# Mutating a nanobody at a strand edge of an OsmC family protein

The exposed edge of a β-strand poses a chemical problem: its backbone needs hydrogen-bond partners, while the side chains around it present a patchwork of nonpolar surface and charge. The site studied here, on an OsmC family protein from Agrilactobacillus, was such a strand, with a helix alongside. All structures and binding effects below came from computation and were not measured.

Target sequence: MEKHLTVNLNDAGMVMTNKGQTVHIGHGSGEVSPVKLLQTAAAACTLGTYRIILENSKIPYSDLSIESTMIQADTAPNQVKALKMVLTVRGAKATDEKLALILKMTHRSCTVVQSIQGTIDVDTQLVIAQA

Starting nanobody (VHH): QVQLVESGGGVVQPGRSLRLSCAASGSISGITIMGWYRQAPGKQRELVASIRIGNGKTNYADSVKGRFTISRDNSKNTMYLQMNSLKPEDTAVYYCYAEALDRKSPYVSVLRDYWGQGTQVTVSS

Predicted starting complex, target first:
Amino acid sequence: MEKHLTVNLNDAGMVMTNKGQTVHIGHGSGEVSPVKLLQTAAAACTLGTYRIILENSKIPYSDLSIESTMIQADTAPNQVKALKMVLTVRGAKATDEKLALILKMTHRSCTVVQSIQGTIDVDTQLVIAQA
Amino acid sequence: QVQLVESGGGVVQPGRSLRLSCAASGSISGITIMGWYRQAPGKQRELVASIRIGNGKTNYADSVKGRFTISRDNSKNTMYLQMNSLKPEDTAVYYCYAEALDRKSPYVSVLRDYWGQGTQVTVSS
């Protein structure tokens, strides 16, 4: 199935419009860079997939967050070599083993991570915390 | 399991100094933050100072900035709180605190809080 997207460069700068929302792309104030979009896509896919599995499993939780560190090559074109992510779940009403299983399910189900794994080394750690 | 043992509390006059020590033992490799909390009678326990182990970044309560200094000795797994220019308002039980990651597997850790038993600091004439 084909999915279509347009990115325009015009007087407003580099922009992409999706569902009536505009993303401003670049390196200036109020803009997100292309490589930051890649990093965000992997982090958001991971976070969102974990959330969906928690909710489909009827597991209450108080907070869910993800931190990401991106590692780039030292020489041009400075391609992304690795994405290290730390996903924190707080106050979840499930065993540590169940929460760990959900991390494995998340990895298998995340379209973005699966699309880049192998070219980019994606490592996701789970931190289980109380509320 | 992390064990925290405080020392250095006591009774001092206003304007004097005191140095608290906290020795960490047990499964200390996962400690990410160490710090000091205090609780005065009838009040809630409050953060006094903390230090992040990985980068040494410190955080202080506004009421102690410029007077208290947190530090640590990496070789001894010991944290210190130097308390200068002490005021009666600093009177409290001071608790050593650690936040530590307990690794369960290569990909999963549990974040746990550890507390010492507390040491009394009294500042009075």

Residues are numbered sequentially along each chain, without an antibody numbering scheme. In the starting model, the nanobody's CDR3 loop ran along the strand, with Tyr107, Ser109 and Leu111 pairing backbone to backbone with target Leu126 and Ile128. Binder Leu101 rested against target Val127.

Every mutation was in the binder. Each variant was built from and compared with the parent sequence, meaning the best design up to that point.

## Val108 to Ile

Changing Val108 to Ile was expected to hurt binding. The valine had nestled against target Ala100 on the helix and Leu126 and Ile128 on the strand, but the variant could not be placed reliably. Isoleucine adds only one carbon, so this nonpolar niche may have little spare room. The parent was kept.

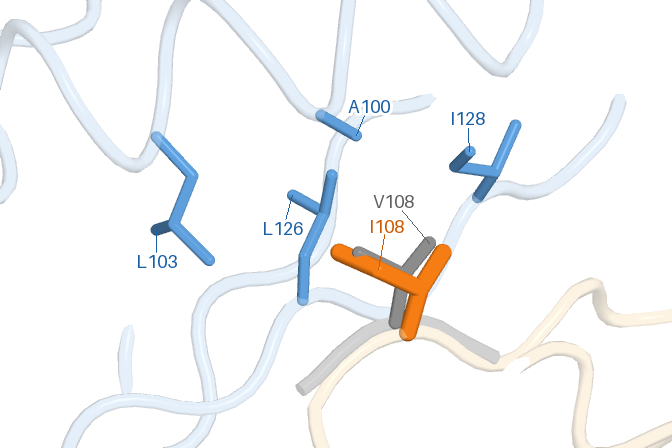
Val108 to Ile near target Ala100, Leu103, Leu126 and Ile128, with the old side chain gray, the new one orange and target residues blue. Only one of the repeated predictions is pictured each time, with dashes for its possible hydrogen bonds; the text goes by what most predictions agree on, which may be fewer bonds.

## Lys104 to Thr and Val110 to Asn

With Lys104 to Thr and Val110 to Asn, predicted affinity was far lower. Lys104 had grazed target Asp96, and Val110 had lain against target Ile128. The variant, which had no dependable pose, removed a positive charge near an acid and put a polar amide beside a hydrocarbon. Either could have mattered, and neither was kept.

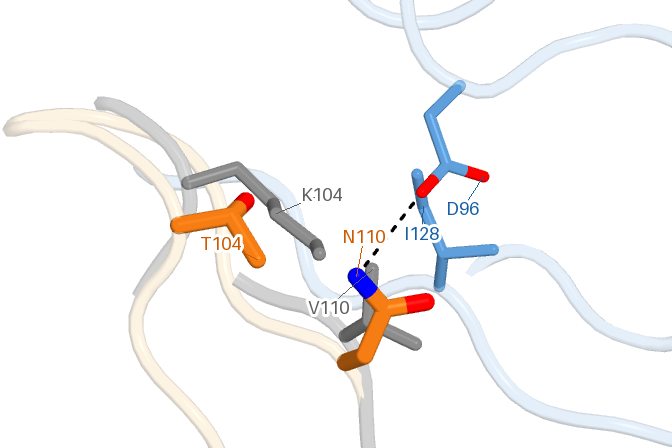
Val110 to Asn and Lys104 to Thr, with target Asp96 and Ile128.

## Ser109 to Leu

Ser109 to Leu was predicted to destabilize the complex, and the parent stayed. The serine had bonded to target Leu126 and Ile128 through its backbone, which leucine could do as well. The variant's placement was uncertain, and the contacts did not explain the loss.

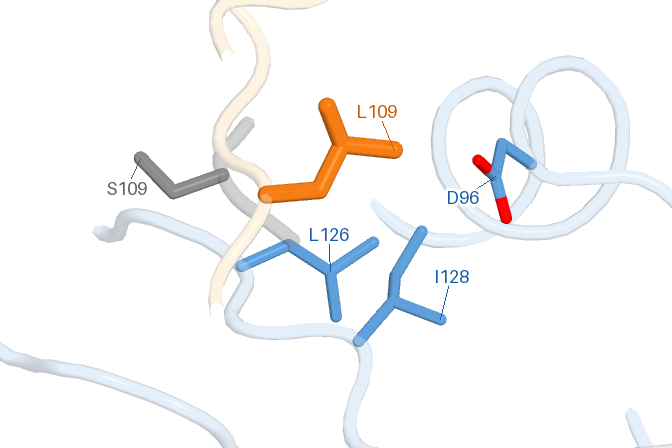
Ser109 to Leu, with target Asp96, Leu126 and Ile128.

## Val110 to Tyr

On its own, Val110 to Tyr was expected to hurt greatly. The valine's contact with target Ile128 gave way to an unresolved binding mode. A large phenolic ring may be hard to fit where a compact aliphatic group had sat. Valine was retained.

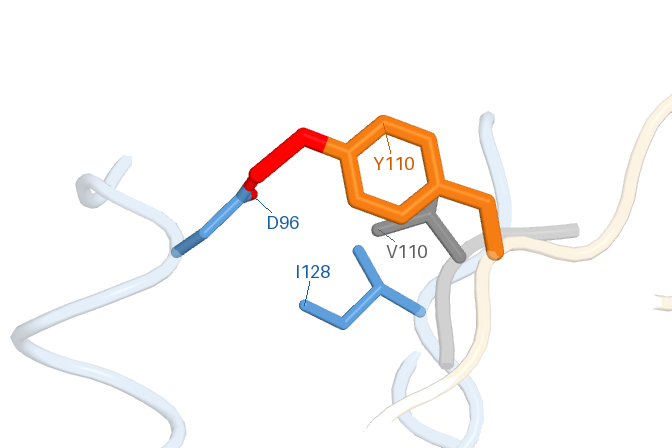
Val110 to Tyr, with target Asp96 and Ile128.

## Arg103 to Lys, Pro106 to Leu, Ser109 to Gly and Val110 to Leu

Combining Arg103 to Lys, Pro106 to Leu, Ser109 to Gly and Val110 to Leu lowered predicted affinity sharply. In the parent, Arg103 brushed target Gln125, the Pro106 backbone hydrogen-bonded to it, and Ser109 and Val110 lay along the strand. No convincing pose emerged for the variant. Losing proline and gaining glycine could have loosened the loop, but no single mutation could be blamed. All were dropped.

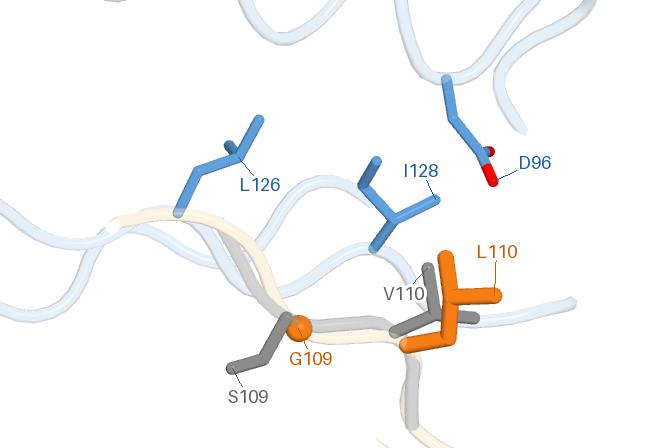
Ser109 to Gly and Val110 to Leu, with target Asp96, Leu126 and Ile128.

## Pro106 to Phe

Pro106 to Phe left predicted affinity about the same. The backbone hydrogen bond to target Gln125 became a glancing contact, and the ring found no other partner. That bond therefore seemed dispensable. With no gain, the parent was kept.

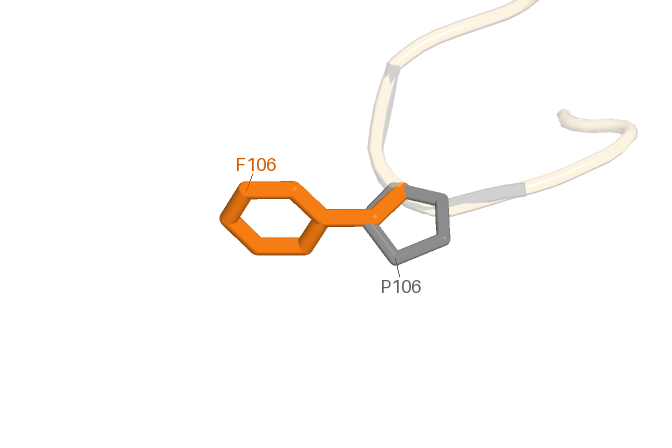
Pro106 to Phe, with no target residue near enough to be drawn.

## Tyr107 to Lys

Tyr107 to Lys was predicted to stabilize the complex. Tyrosine had contributed only a backbone hydrogen bond with target Leu126. Lysine preserved it and added a salt bridge to target Asp123, probably because its long, flexible chain could bring a positive charge to the carboxylate. This variant became the parent sequence.

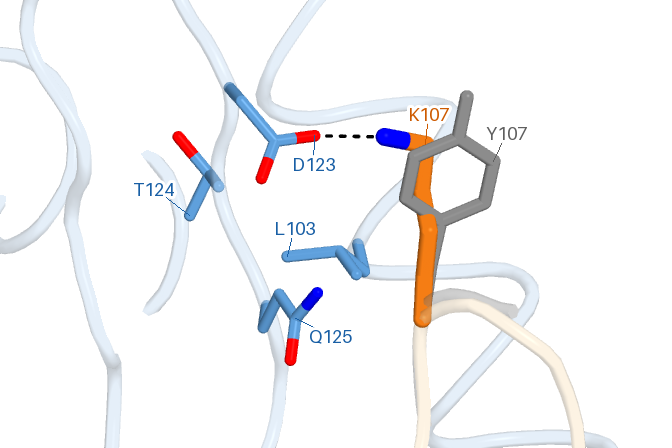
Tyr107 to Lys, with target Leu103, Asp123, Thr124 and Gln125.

## Lys104 to Trp, Val108 to Ala, Ser109 to Arg and Leu111 to Ile

Together, Lys104 to Trp, Val108 to Ala, Ser109 to Arg and Leu111 to Ile were expected to hurt severely. In this parent, Lys104 formed a salt bridge with target Asp96, which tryptophan cannot make. Alanine offered less surface to the niche held by Val108, and the remaining mutations altered strand-pairing residues. The variant had no trustworthy pose to separate these possibilities and was discarded.

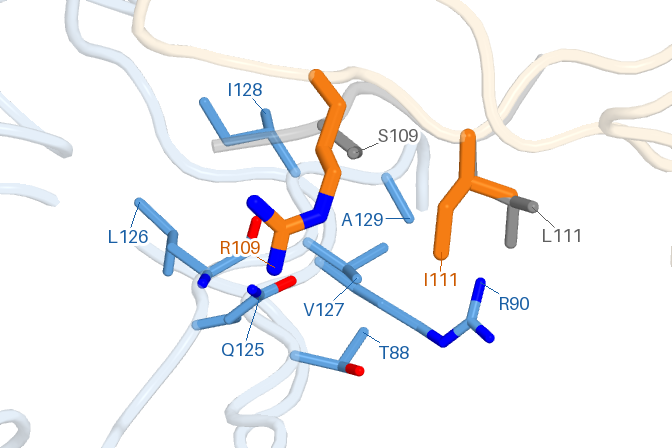
Leu111 to Ile and Ser109 to Arg, overlaid on the parent's pose near target Thr88, Arg90 and Gln125 through Ala129.

## Ala100 to Val and Val108 to Trp

The pairing of Ala100 to Val with Val108 to Trp was predicted to destabilize the complex strongly. The binder's Ala100 had no consistent target contact, whereas Val108 sat against the target's own Ala100, Leu126 and Ile128. Crowding by the bulky indole was a plausible cause, although the pose was unreliable and the mutations were not tested separately. Neither was carried forward.

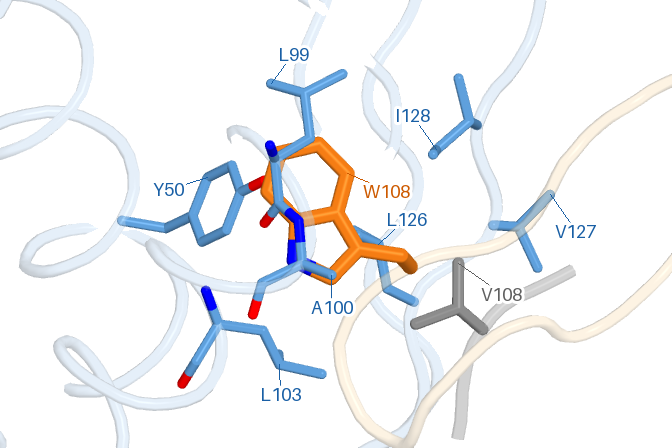
Val108 to Trp, overlaid on the parent's pose among target Tyr50, Leu99, Ala100, Leu103, Leu126, Val127 and Ile128.

## Ser109 to Phe, Leu111 to Ala, Arg112 to Asn and Asp113 to Arg

Predicted affinity was higher with Ser109 to Phe, Leu111 to Ala, Arg112 to Asn and Asp113 to Arg. Phe109 kept the backbone pairing and added side-chain contact with target Gln125 and Val127. Ala111, like the leucine, bonded to target Ile128 and touched Ala129. Position 112 stayed out of steady contact.

Arg113, unlike the aspartate, reached the target, hydrogen-bonding to the Ala131 backbone despite lying near the like charge of Arg90. Binder Glu99 also gained a salt bridge with that target arginine. The credit could not be divided, and the whole set entered the parent sequence.

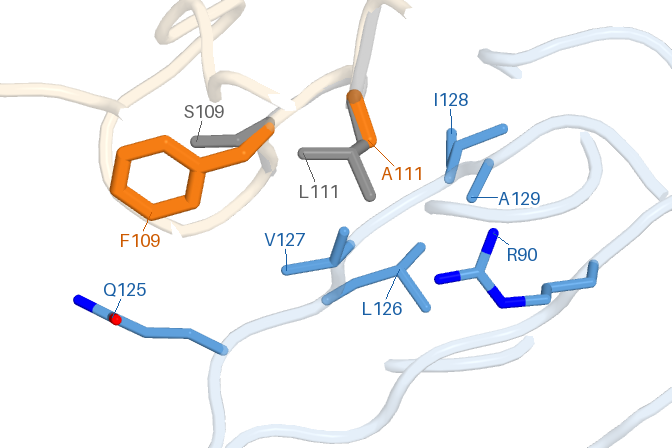
Ser109 to Phe and Leu111 to Ala, with target Arg90 and Gln125 through Ala129.

## Lys107 to Ala

Trimming Lys107 to Ala gave lower predicted affinity. The backbone bond with target Leu126 survived, but the salt bridge to target Asp123 disappeared. This supported the inference that the charge explained lysine's advantage over tyrosine. Lys107 stayed.

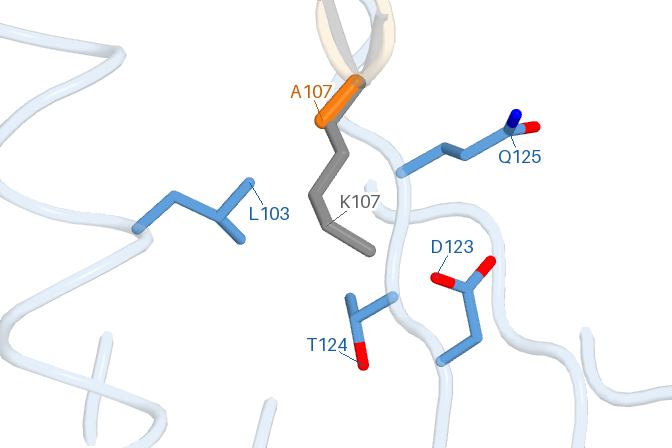
Lys107 to Ala, with target Leu103, Asp123, Thr124 and Gln125.

## Arg113 to Asp

Reverting Arg113 to Asp was predicted to destabilize the complex greatly. Arginine had bonded to the backbone of target Ala131 while sitting near target Arg90. Charge alone would have suggested aspartate, yet the variant could not be positioned with confidence. Arginine's reach may have mattered, though earlier parents had accommodated aspartate, so the effect probably depended on the surrounding sequence. Arg113 was retained.

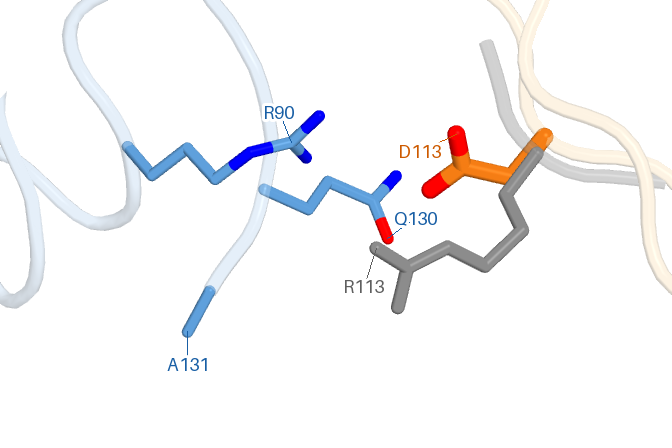
Arg113 to Asp, overlaid on the parent's pose near target Arg90, Gln130 and Ala131.

## Lys107 to Gly, Val108 to Thr, Phe109 to Ile and Arg113 to Trp

A variant carrying Lys107 to Gly, Val108 to Thr, Phe109 to Ile and Arg113 to Trp had much lower predicted affinity. It removed the charge facing target Asp123, put a hydroxyl at the nonpolar niche, and replaced the ring over target Val127 and the arginine reaching target Ala131. With no credible pose, the individual costs were unknown. The parent was unchanged.

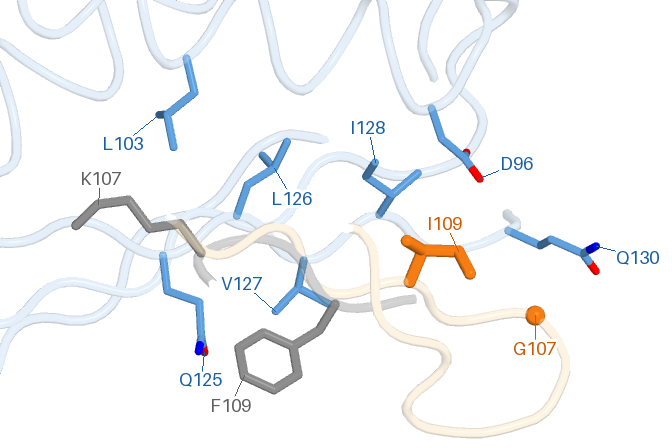
Phe109 to Ile and Lys107 to Gly, with target Asp96, Leu103, Gln125 through Ile128, and Gln130.

## Phe109 to Ser and Val110 to Thr

Phe109 to Ser with Val110 to Thr was expected to hurt. Serine kept the backbone pairing but lost the ring's contact with target Gln125 and Val127. Thr110 only skimmed target Asp96 and Ile128, as valine did in this parent, and binder Pro106 regained its backbone bond to Gln125. The lost ring contact seemed the likelier cause, though it was not isolated. The variant was set aside.

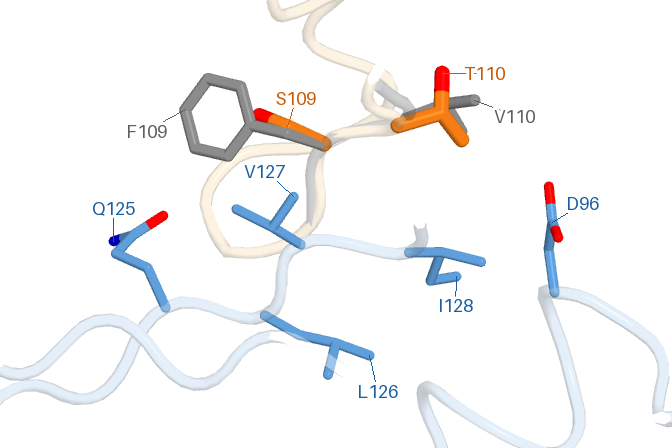
Phe109 to Ser and Val110 to Thr, with target Asp96 and Gln125 through Ile128.

## Phe109 to Leu and Val110 to Ile

Phe109 to Leu and Val110 to Ile made little difference to predicted affinity, and the parent stayed. Leucine covered target Gln125 and Val127 as the ring had, while Ile110 met target Ile128 more fully. Binder Arg103 gained a hydrogen bond to target Gln125 and Lys104 a salt bridge to target Glu97, but Val108 lost contact with target Leu126. These shifts may have offset one another. Since Leu109 had been predicted to hurt the starting design, its suitability apparently depended on context.

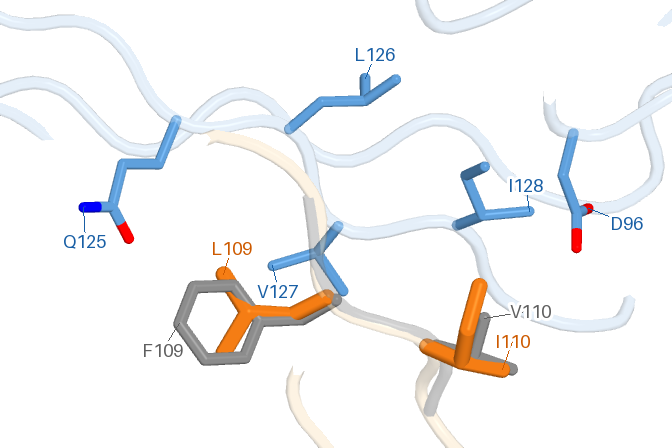
Phe109 to Leu and Val110 to Ile, with target Asp96 and Gln125 through Ile128.

## Arg52 to Lys and Asp102 to Glu

Arg52 to Lys, in CDR2, and Asp102 to Glu, in CDR3, were together expected to help. Both conserved charge. Lys52 formed a salt bridge with target Glu67, as arginine had, and neither acid at position 102 held a steady target contact. The contacts did not explain the gain. Both mutations passed into the parent sequence.

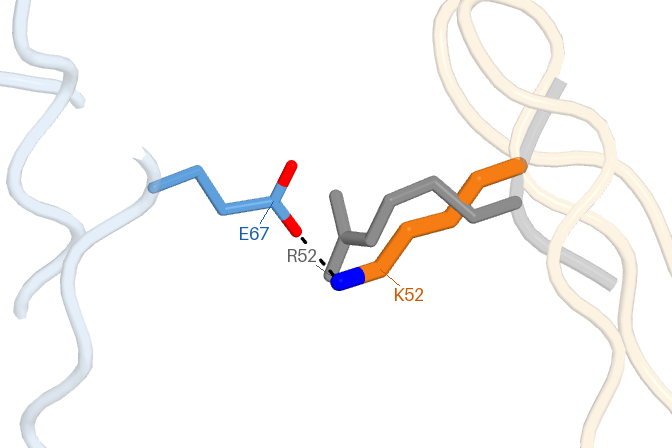
Arg52 to Lys, with target Glu67.

## Lys107 to Arg

Predicted affinity was essentially unchanged by Lys107 to Arg. Arginine reproduced the salt bridge to target Asp123 and the backbone bond with target Leu126, suggesting that either long, positive side chain could serve. Lysine was kept.

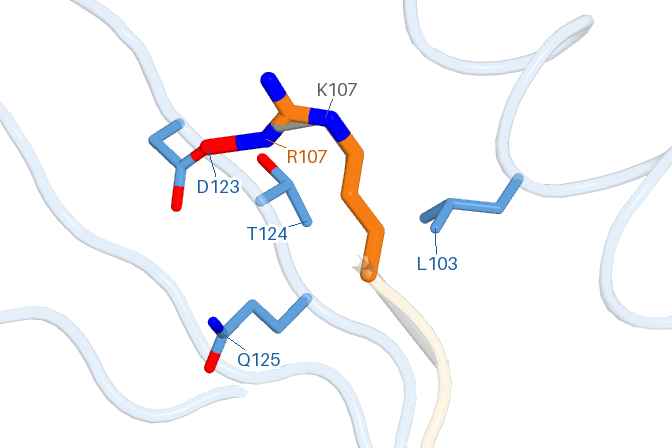
Lys107 to Arg, with target Leu103, Asp123, Thr124 and Gln125.

## The final design and what this target favors

The best design carried Arg52 to Lys, Asp102 to Glu, Tyr107 to Lys, Ser109 to Phe, Leu111 to Ala, Arg112 to Asn and Asp113 to Arg. Its predicted affinity was far higher than that of the start, although confidence in the modelled interface was only moderate.

Final sequence: QVQLVESGGGVVQPGRSLRLSCAASGSISGITIMGWYRQAPGKQRELVASIKIGNGKTNYADSVKGRFTISRDNSKNTMYLQMNSLKPEDTAVYYCYAEALERKSPKVFVANRYWGQGTQVTVSS

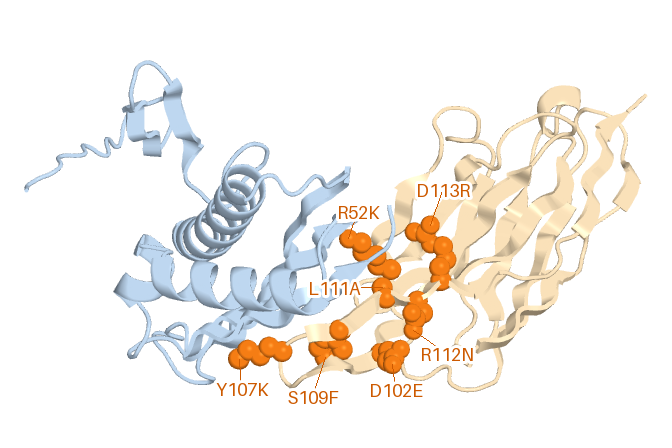
The final complex, with the target pale blue, the binder pale orange and side chains that differ from the start as orange spheres.

The predictions favored a CDR3 that paired with target Leu126 and Ile128 through the backbones of binder positions 107, 109 and 111. Along that stretch they favored Lys or Arg at 107 for target Asp123, Val at 108 between helix and strand, and a compact aliphatic residue at 110. Position 109 suited Phe, or Leu in some contexts, over target Gln125, while Ala sufficed at 111.

Around this core, binder Leu101 covered target Val127, and binder Lys52 and Glu99 complemented target Glu67 and Arg90. Arginine was preferred to aspartate at 113, although its bond to target Ala131 was not evident in the final model, leaving the reason uncertain.

The predictions argued against removing the positive charge at 107, placing tyrosine at 110, or restoring aspartate at 113 in the remodelled loop. They also discouraged replacing Val108: every variant that did so had lower predicted affinity, even when isoleucine was the only change.